# Fitting a nanobody to a hemerythrin-like domain

The target is a hemerythrin-like domain-containing protein from Gammaproteobacteria, and the sequence used here may be just one domain of it. The site is a helical surface that mixes small and hydrophobic side chains with charged ones, many of them acidic.

Target sequence: MYTLEELQEQNNEISALCNVLAVLLEHPELRTNAFVCELLKRFREKVWMHLVFEDNPIYSELARHPDQAFSAVAEAFHDSAKEIRKRFAHYVKHACDPAAEQDLGEARAIIALIRERLAYESEQVFPLVRAHQQAGWRRD

Starting nanobody: QVQLQESGGGLVQAGGSLRLSCAASGSTVSKAWITWYRQAPGKQREWVATMFKSGVALYASSVEGRFTLSRDNAKNTVYLQMNSLKPEDTAVYYCNLLRGGPAYWGQGTQVTVSS

Predicted complex (target, then binder):
């Protein structure tokens, strides 16, 4: 299981890749470039590992929150994570196929989706988890 | 003081369509995650779809291809278009709004699909 510090590092790494890919994917001559495609595959792997619920204690801690308003956050993150991984895997597979038509709109949508989730994690979820750990939620 | 009002539910025959509305006040839907859930009697609440701030939408596998999210920022409303409805889609449908801090919920709207 990942620690909170490890999840924050994953968040930082994925955010940095989002920034690089957002620039590179706007250049038509680079969209099928082998290096860009390798970055996309690395990006997919990092997002996949970050969103695996069974290895992410943040969702389990929030899911146990006694206030339903906060446990609903865990539900939304948990329930949507599988679909995020599916949509992203599909995009990367086709984006790296030189015979396939490129879809800049889907590239932008995927990066925007990942950025939004990472921002919500860092701004809202990680502070909630840290506060519970410090207050002795799991130990006094 | 964030309030959500769902509307558009009702009774429809299998194969029919309904459009649900989630109208917000006290918060802006284009700056939030709007999620639809549904709950049938005796069952756990089930995630249906999420509209992200960017306008990207994600759908549960059980509804993908049949349900579509859209957003009207001028009316501060998110819509769930439900096509090819099945009896198993029968439930109370709730929207919630996530912008930071806790989620805000509407009161729900009943959807009943008869065979």
């Amino acid at each position: 299981m990942y620690t909170l510090e490890e999840l924050q590092e994953q968040n930082n790494e994925i955010s940095a890749l989002c920034n690089v890919l957002a620039v590179l994917l706007e250049h038509p001559e680079l969209r099928t470039n082998a290096f860009v495609c390798e970055l996309l595959k690395r990006f997919r792997e990092k997002v996949w590992m970050h969103l695996v619920f069974e290895d992410n204690p943040i969702y389990s801690e929030l899911a146990r929150h006694p206030d339903q308003a906060f446990s609903a956050v865990a539900e939304a993150f948990h329930d949507s994570a599988k679909e995020i991984r599916k949509r992203f895997a599909h995009y990367v597979k086709h984006a790296c196929d030189p015979a396939a038509e490129q879809d800049l709109g889907e590239a932008r949508a995927i990066i925007a989706l990942i950025r939004e989730r990472l921002a919500y994690e860092s701004e809202q979820v990680f502070p909630l988890v840290r506060a519970h750990q410090q207050a002795g939620w799991r130990r006094d | 003081q964030v309030q959500l009002q769902e509307s558009g539910g009702g009774l429809v025959q299998a194969g029919g369509s309904l459009r649900l509305s989630c109208a917000a006040s006290g918060s802006t839907v284009s700056k939030a995650w709007i999620t639809w859930y549904r709950q049938a009697p005796g069952k756990q609440r089930e995630w249906v779809a999420t509209m992200f701030k960017s306008g990207v939408a994600l759908y549960a596998s059980s509804v993908e291809g049949r349900f579509t999210l859209s957003r009207d920022n001028a009316k501060n409303t998110v819509y769930l278009q439900m096509n090819s409805l099945k009896p198993e889609d029968t439930a109370v449908y709730y929207c919630n709004l996530l912008r930071g801090g806790p989620a805000y919920w509407g009161q729900g709207t009943q959807v009943t699909v008869s065979s």

The structures here are computed, and every effect on binding comes from a calculation on the modelled interface rather than from an experiment. Residues are numbered sequentially along each chain, not by an antibody scheme. Each step edits the running best, initially the starting nanobody, and is compared with it.

At the outset, the binder uses its three variable loops, CDR1 to CDR3, along with its framework. Framework residues Y37, R45, W47 and W105 line the target's helix from A72 to E83.

## The three CDR loops

What happens with F52D, in CDR2? Predicted binding is much weaker. The binder's F52 packs against the target's L113 and E116, and with aspartate there the complex cannot be modelled with confidence. The edit removes a broad ring and puts negative charge near a glutamate, and either could be responsible.

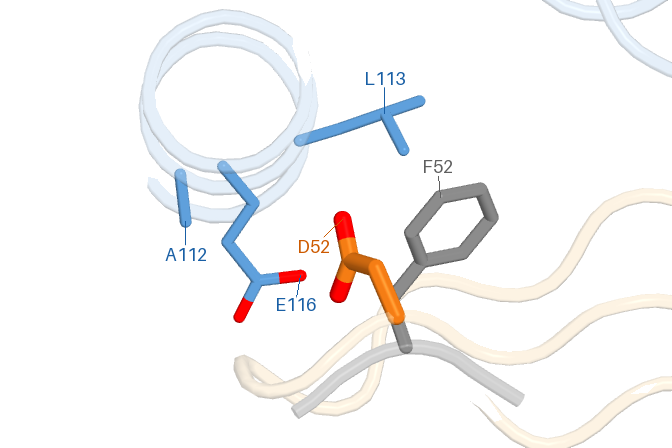
F52D is laid onto the earlier pose near the target's A112, L113 and E116, with the old side chain gray, the new one orange and target residues blue. These views use one predicted model apiece and draw its polar contacts as dashes; the text follows the consensus of the predictions, so the two can differ.

How does L98G, in CDR3, fare? It is expected to enhance affinity and becomes the running best. The leucine rests on the target's V73, whereas glycine only grazes the target's Q124, and the whole binder shifts. Its W33 leaves the target's F77 and R117 for E123 and Q124, its F52 loses L113, and its Y37 gains a hydrogen bond to the backbone of A72. Removing the side chain seems to let the nanobody settle into a more favorable position.

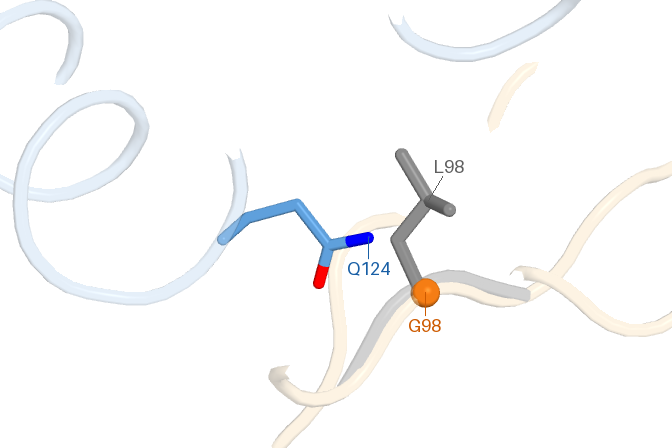
L98G is shown near the target's Q124, with the old binder laid onto the new pose.

What about W33H+F52Y+A57P+G101A, spanning all three loops? Predicted binding is improved, and all four edits are carried forward. Where the binder's W33 packs on the target's Y120, E123 and Q124, histidine packs on A119 and Y120 and hydrogen-bonds to E123. The binder's Y52 keeps the phenylalanine's contacts with the target's E116 and Y120 and also reaches L113. Position 57 has no lasting contact before or after. The binder's A101 gives up glycine's backbone hydrogen bond to the target's Q124 and just brushes Q124 and L128.

Nearby, the binder's G100 gains a backbone-to-backbone hydrogen bond with the target's E123, and the backbone of its S54 bonds to E116. Hydrogen-bond donors suit these glutamates, but no single edit can be given the credit.

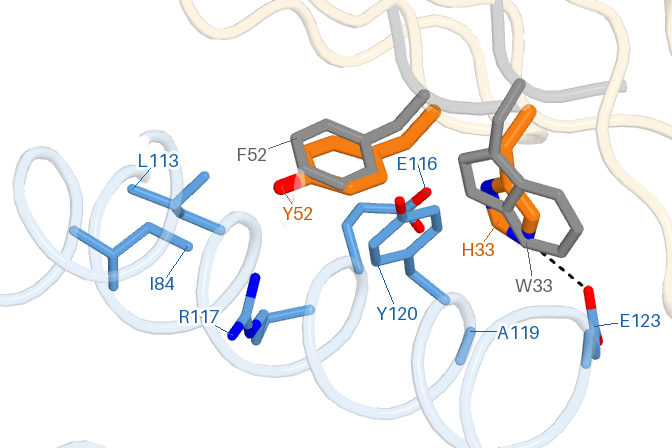
F52Y and W33H are shown among target residues including L113, E116, A119, Y120 and E123.

## Side-chain size in CDR3 and CDR2

What does G98S do to the running best? Predicted binding is sharply reduced. Glycine's light touch on the target's Q124 disappears, serine finds no steady partner, and the binder adopts a different pose. Since glycine also outperforms leucine here, the favored arrangement may leave little room for any side chain.

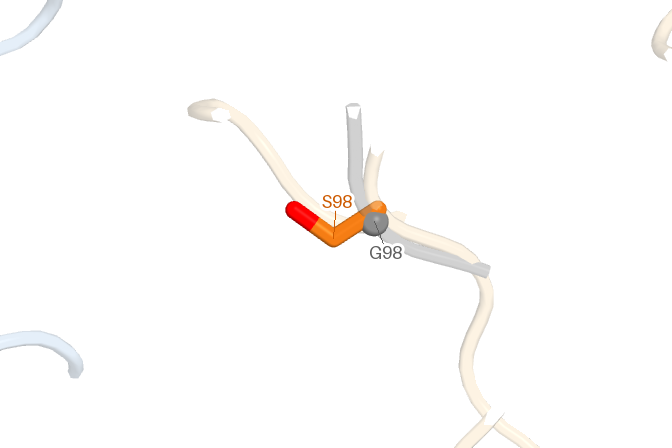
G98S is shown with the old binder laid onto the new pose and no target residue close enough to draw.

How does V56R, in CDR2, turn out? It is predicted to diminish binding greatly. The binder's V56 packs on the target's E116, and the arginine variant yields no reliable placement. Although arginine could in principle pair with that glutamate, a compact valine may fit this spot better than a long, charged chain.

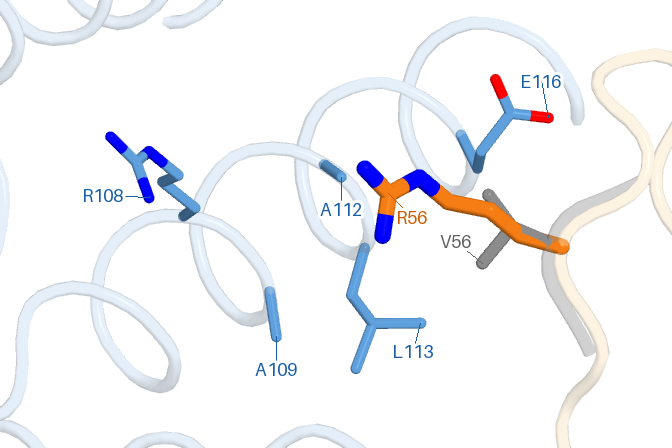
V56R is laid onto the earlier pose near the target's R108, A109, A112, L113 and E116.

And P102G, in CDR3? Predicted binding is stronger, so this edit joins the running best. The binder's proline packs on the target's L128, while glycine merely skims Q124. Lost packing does not explain a gain, but glycine allows backbone angles that proline forbids and may let the loop lie more comfortably.

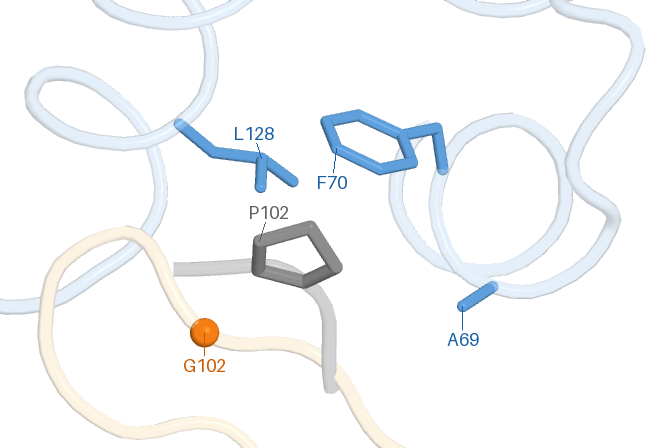
P102G is shown near the target's A69, F70 and L128.

## CDR2 and the middle of CDR3

What comes of Y52W+V56F+L58P+A101S? Predicted binding is far weaker, and no dependable pose emerges. In the running best, Y52 and V56 pack on the target's E116, with Y52 also on Y120. The binder's L58 lies across the target's S80, E83, I84 and L113, and its A101 lightly touches P127, L128 and A131. Larger rings could crowd the interface, and proline could distort CDR2 while giving up leucine's reach, but the effects cannot be separated.

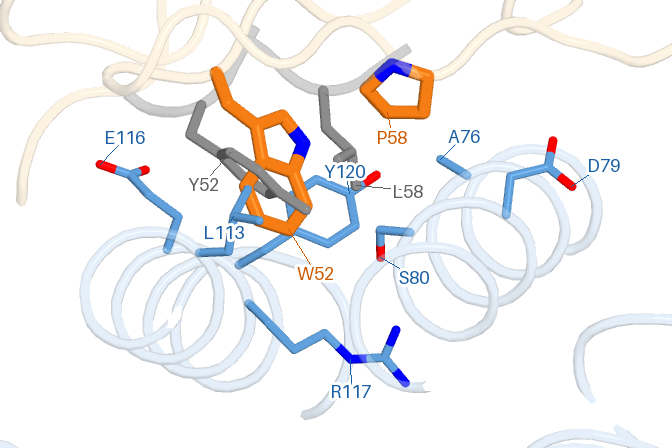
Y52W and L58P are shown among target residues including S80, L113, E116 and Y120.

Does S54N, in CDR2, make a difference? It is expected to reduce affinity markedly. The binder's serine hydrogen-bonds to the target's E116, and with asparagine the binder has no convincing position on the target. Asparagine can donate hydrogen bonds too, so the serine's short reach or the local loop shape probably matters.

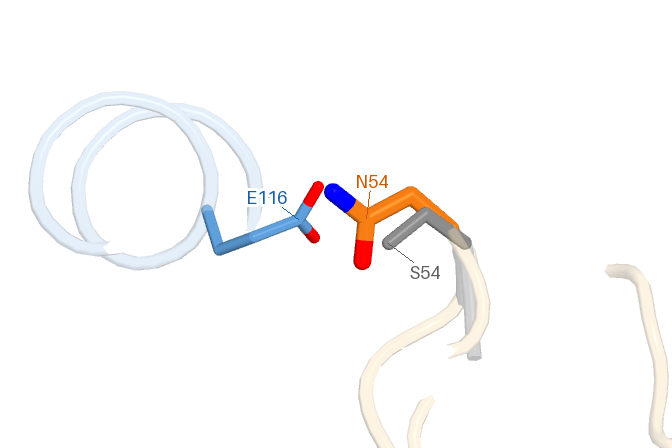
S54N is laid onto the earlier pose beside the target's E116.

What is the effect of A101P, in CDR3? Predicted binding is greatly reduced. The binder's alanine only brushes the target's P127, L128 and A131, whereas proline packs on P127. The binder's R45 also gains a hydrogen bond to the target's Q68, and its Y52 gains packing on L113. These contacts do not account for the loss, though proline may restrict the loop unfavorably.

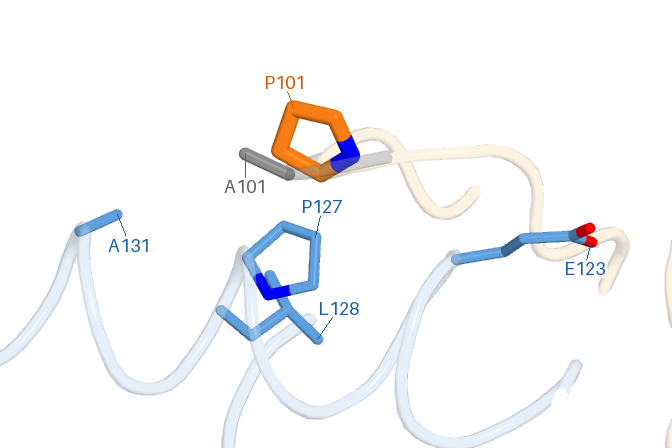
A101P is shown with the target's E123, P127, L128 and A131.

What about G100Y, one position earlier? Predicted binding is much weaker. The binder's G100 forms a backbone-to-backbone hydrogen bond with the target's E123, and the tyrosine variant cannot be placed confidently. Such a bond needs the two main chains close together, which a bulky ring may prevent.

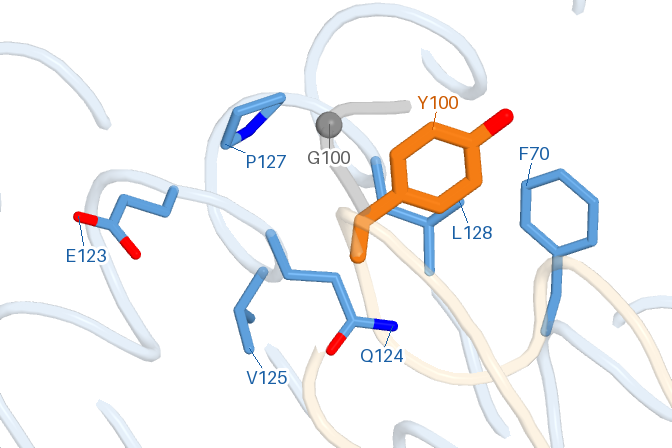
G100Y is laid onto the earlier pose near target residues including F70, E123, Q124 and L128.

## The loops and their flanks

How does H33W+I34M+G98E+G102A, in CDR1 and CDR3, compare? The set is predicted to diminish binding severely, leaving the pose uncertain. Beforehand, the binder's H33 packs on the target's Y120 and hydrogen-bonds to E123, its I34 makes no steady contact, and its G98 and G102 graze Q124. Replacing the histidine and filling both glycine positions are plausible costs, as is adding an acid near the target's E123, but none is isolated here.

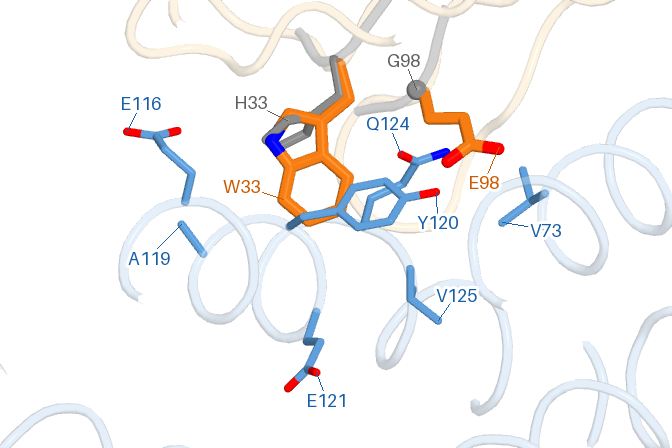
H33W and G98E are laid onto the earlier pose near target residues including V73, Y120 and Q124.

What does Y59D, at the end of CDR2, bring? Predicted binding is essentially unchanged, and the running best stays as it is. The binder's tyrosine has only glancing contact with the target's E83 and R87. Aspartate forms a salt bridge and a backbone hydrogen bond with R87, while the binder's R45 gains a hydrogen bond to the target's Q68. The charges are complementary, but a salt bridge at the rim may barely repay the cost of displacing water.

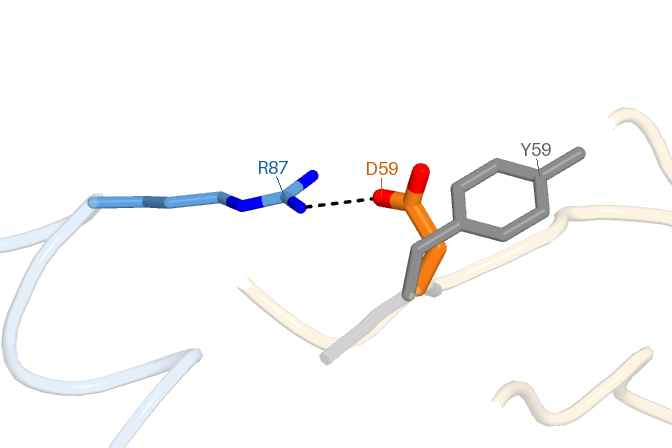
Y59D is shown beside the target's R87.

What happens with K53R+L58Y+Y59W+R99T, in CDR2 and CDR3? Predicted binding is far weaker, with no trustworthy model of the complex. In the running best, K53 forms a salt bridge with the target's E123, and L58 packs against the patch around I84 and L113. The binder's Y59 skims the target's E83 and R87, and its R99 skims E123 and Q124. Larger rings may not fit, and losing R99 removes positive charge near a glutamate, but the cause cannot be pinned on one edit.

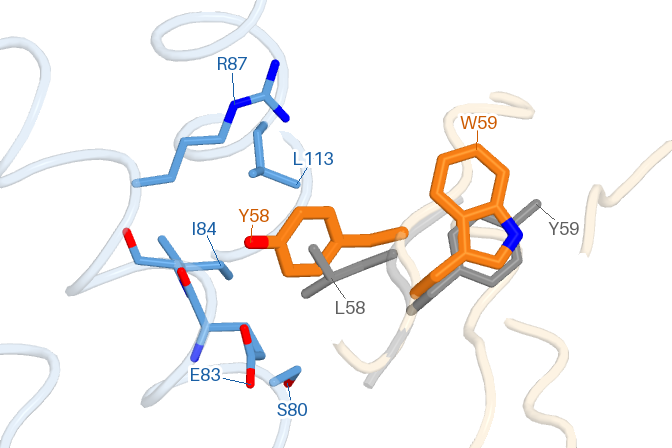
L58Y and Y59W are shown with the target's S80, E83, I84, R87 and L113.

How does G98S behave now that the binder carries G102? Again, it is expected to reduce affinity substantially. Serine lightly touches the target's V73 and Y120 as well as Q124, which glycine already grazes. Meanwhile, the binder's H33 loses its hydrogen bond to the target's E123 and gains packing on Q124. Even a small side chain here seems able to disturb a neighboring loop.

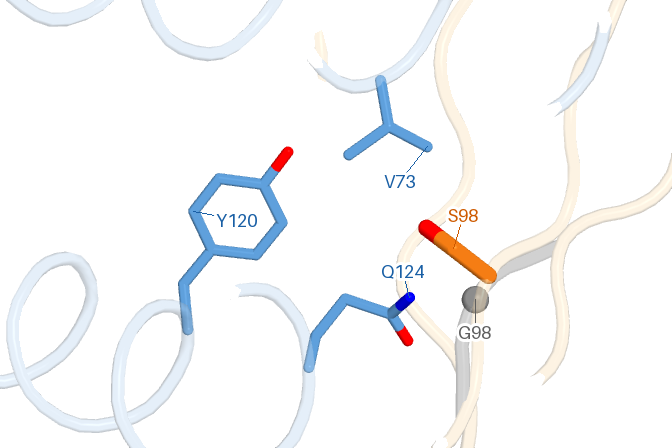
G98S is shown with the target's V73, Y120 and Q124.

## The base of CDR3 and the CDR2 face

What follows from N96A, at the base of CDR3? Predicted binding is heavily reduced, and the binder's placement becomes unreliable. Its N96 makes only slight contact with the target's Q124, which hardly explains so large an effect. The asparagine may help hold the loop in shape.

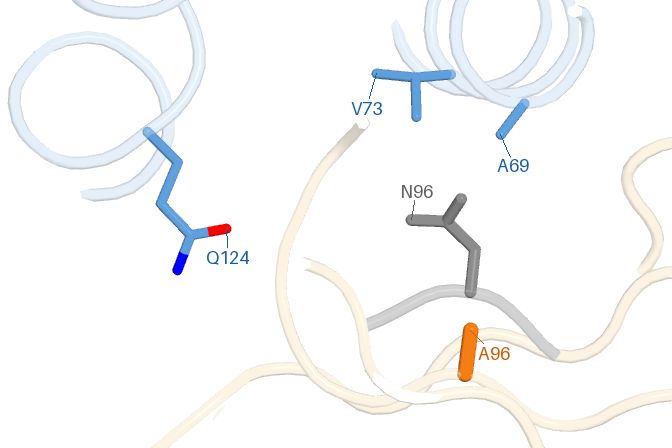
N96A is shown near the target's A69, V73 and Q124.

How does Y52V, in CDR2, fare? It is predicted to diminish binding by a wide margin. The binder's tyrosine packs on the target's E116 and Y120, and valine gives no well-defined pose. Valine is hydrophobic but probably too short to cover the same surface.

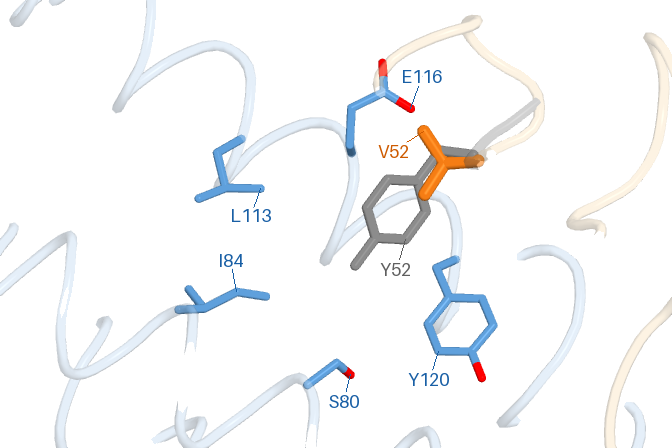
Y52V is laid onto the earlier pose near target residues including L113, E116 and Y120.

What does Y59N do? Predicted binding stays about the same, and the edit is not kept. Tyrosine's faint contacts with the target's E83 and R87 give way to a backbone hydrogen bond to R87. Since tyrosine, aspartate and asparagine all fare alike, this side chain appears to contribute little.

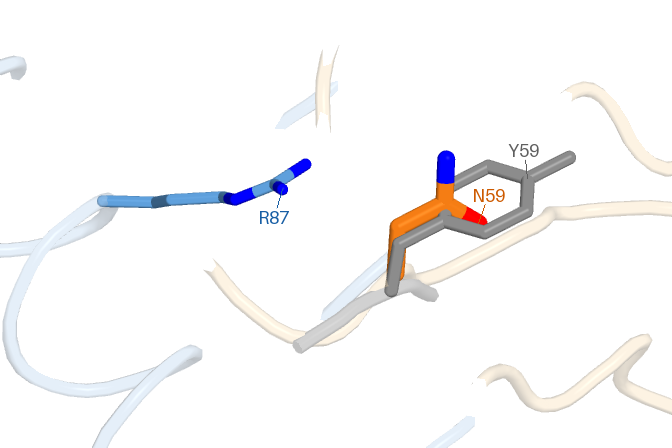
Y59N is shown beside the target's R87.

And Y52E? Predicted binding is much weaker. The binder loses the ring that lies against the target's E116 and Y120, and no credible pose is found. Repulsion from E116 may contribute, but neutral valine fares poorly too, so the missing ring is the simpler explanation across this position's variants.

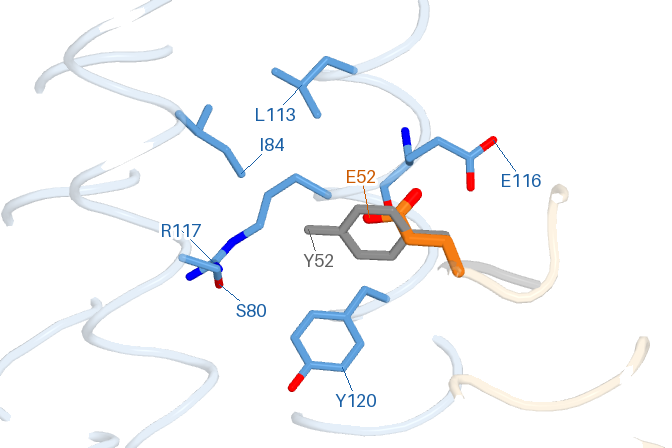
Y52E is laid onto the earlier pose near target residues including L113, E116, R117 and Y120.

## What the target asks of a binder

The best design overall carries W33H+F52Y+A57P+L98G+G101A+P102G. Its predicted binding is far stronger than that of the starting nanobody, and its interface is modelled with confidence.

Final nanobody: QVQLQESGGGLVQAGGSLRLSCAASGSTVSKAHITWYRQAPGKQREWVATMYKSGVPLYASSVEGRFTLSRDNAKNTVYLQMNSLKPEDTAVYYCNLGRGAGAYWGQGTQVTVSS

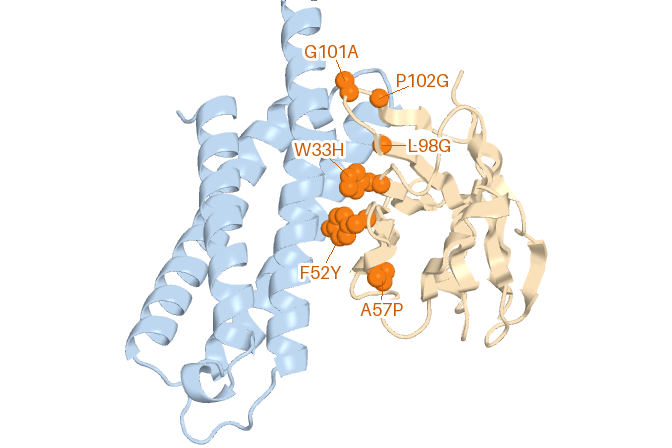
The final complex has the target in pale blue, the binder in pale orange and the side chains that differ from the start as orange spheres.

The predictions favor a binder that supplies polar partners for the target's E116 and E123 and covers its Y120. The binder's S54 hydrogen-bonds to E116, while H33, K53 and the backbone of G100 engage E123. Position 52 favors an aromatic ring such as tyrosine, lying against E116 and Y120. Beside it, the binder's compact V56 rests on E116, and its aliphatic L58 reaches the target's I84 and L113.

The framework carries the other side of the modelled interface, although no step tests it. The binder's Y37, W47 and W105 lay aromatic surfaces along the target's helix from A72 to E83. Its R45 and E64 form salt bridges with the target's E75 and R87 respectively, and its S61 hydrogen-bonds to E83 and K86.

In CDR3, near the target's Q124 and L128, the predictions favor glycine at binder positions 98, 100 and 102, alanine over proline at 101, and keeping N96. They weigh against short or acidic side chains at 52, asparagine at 54, arginine at 56 and added bulk in the middle of CDR3. Extra polar contacts from position 59 bring no predicted gain, so the close fit of the loops appears to matter more than additional bonds at the rim.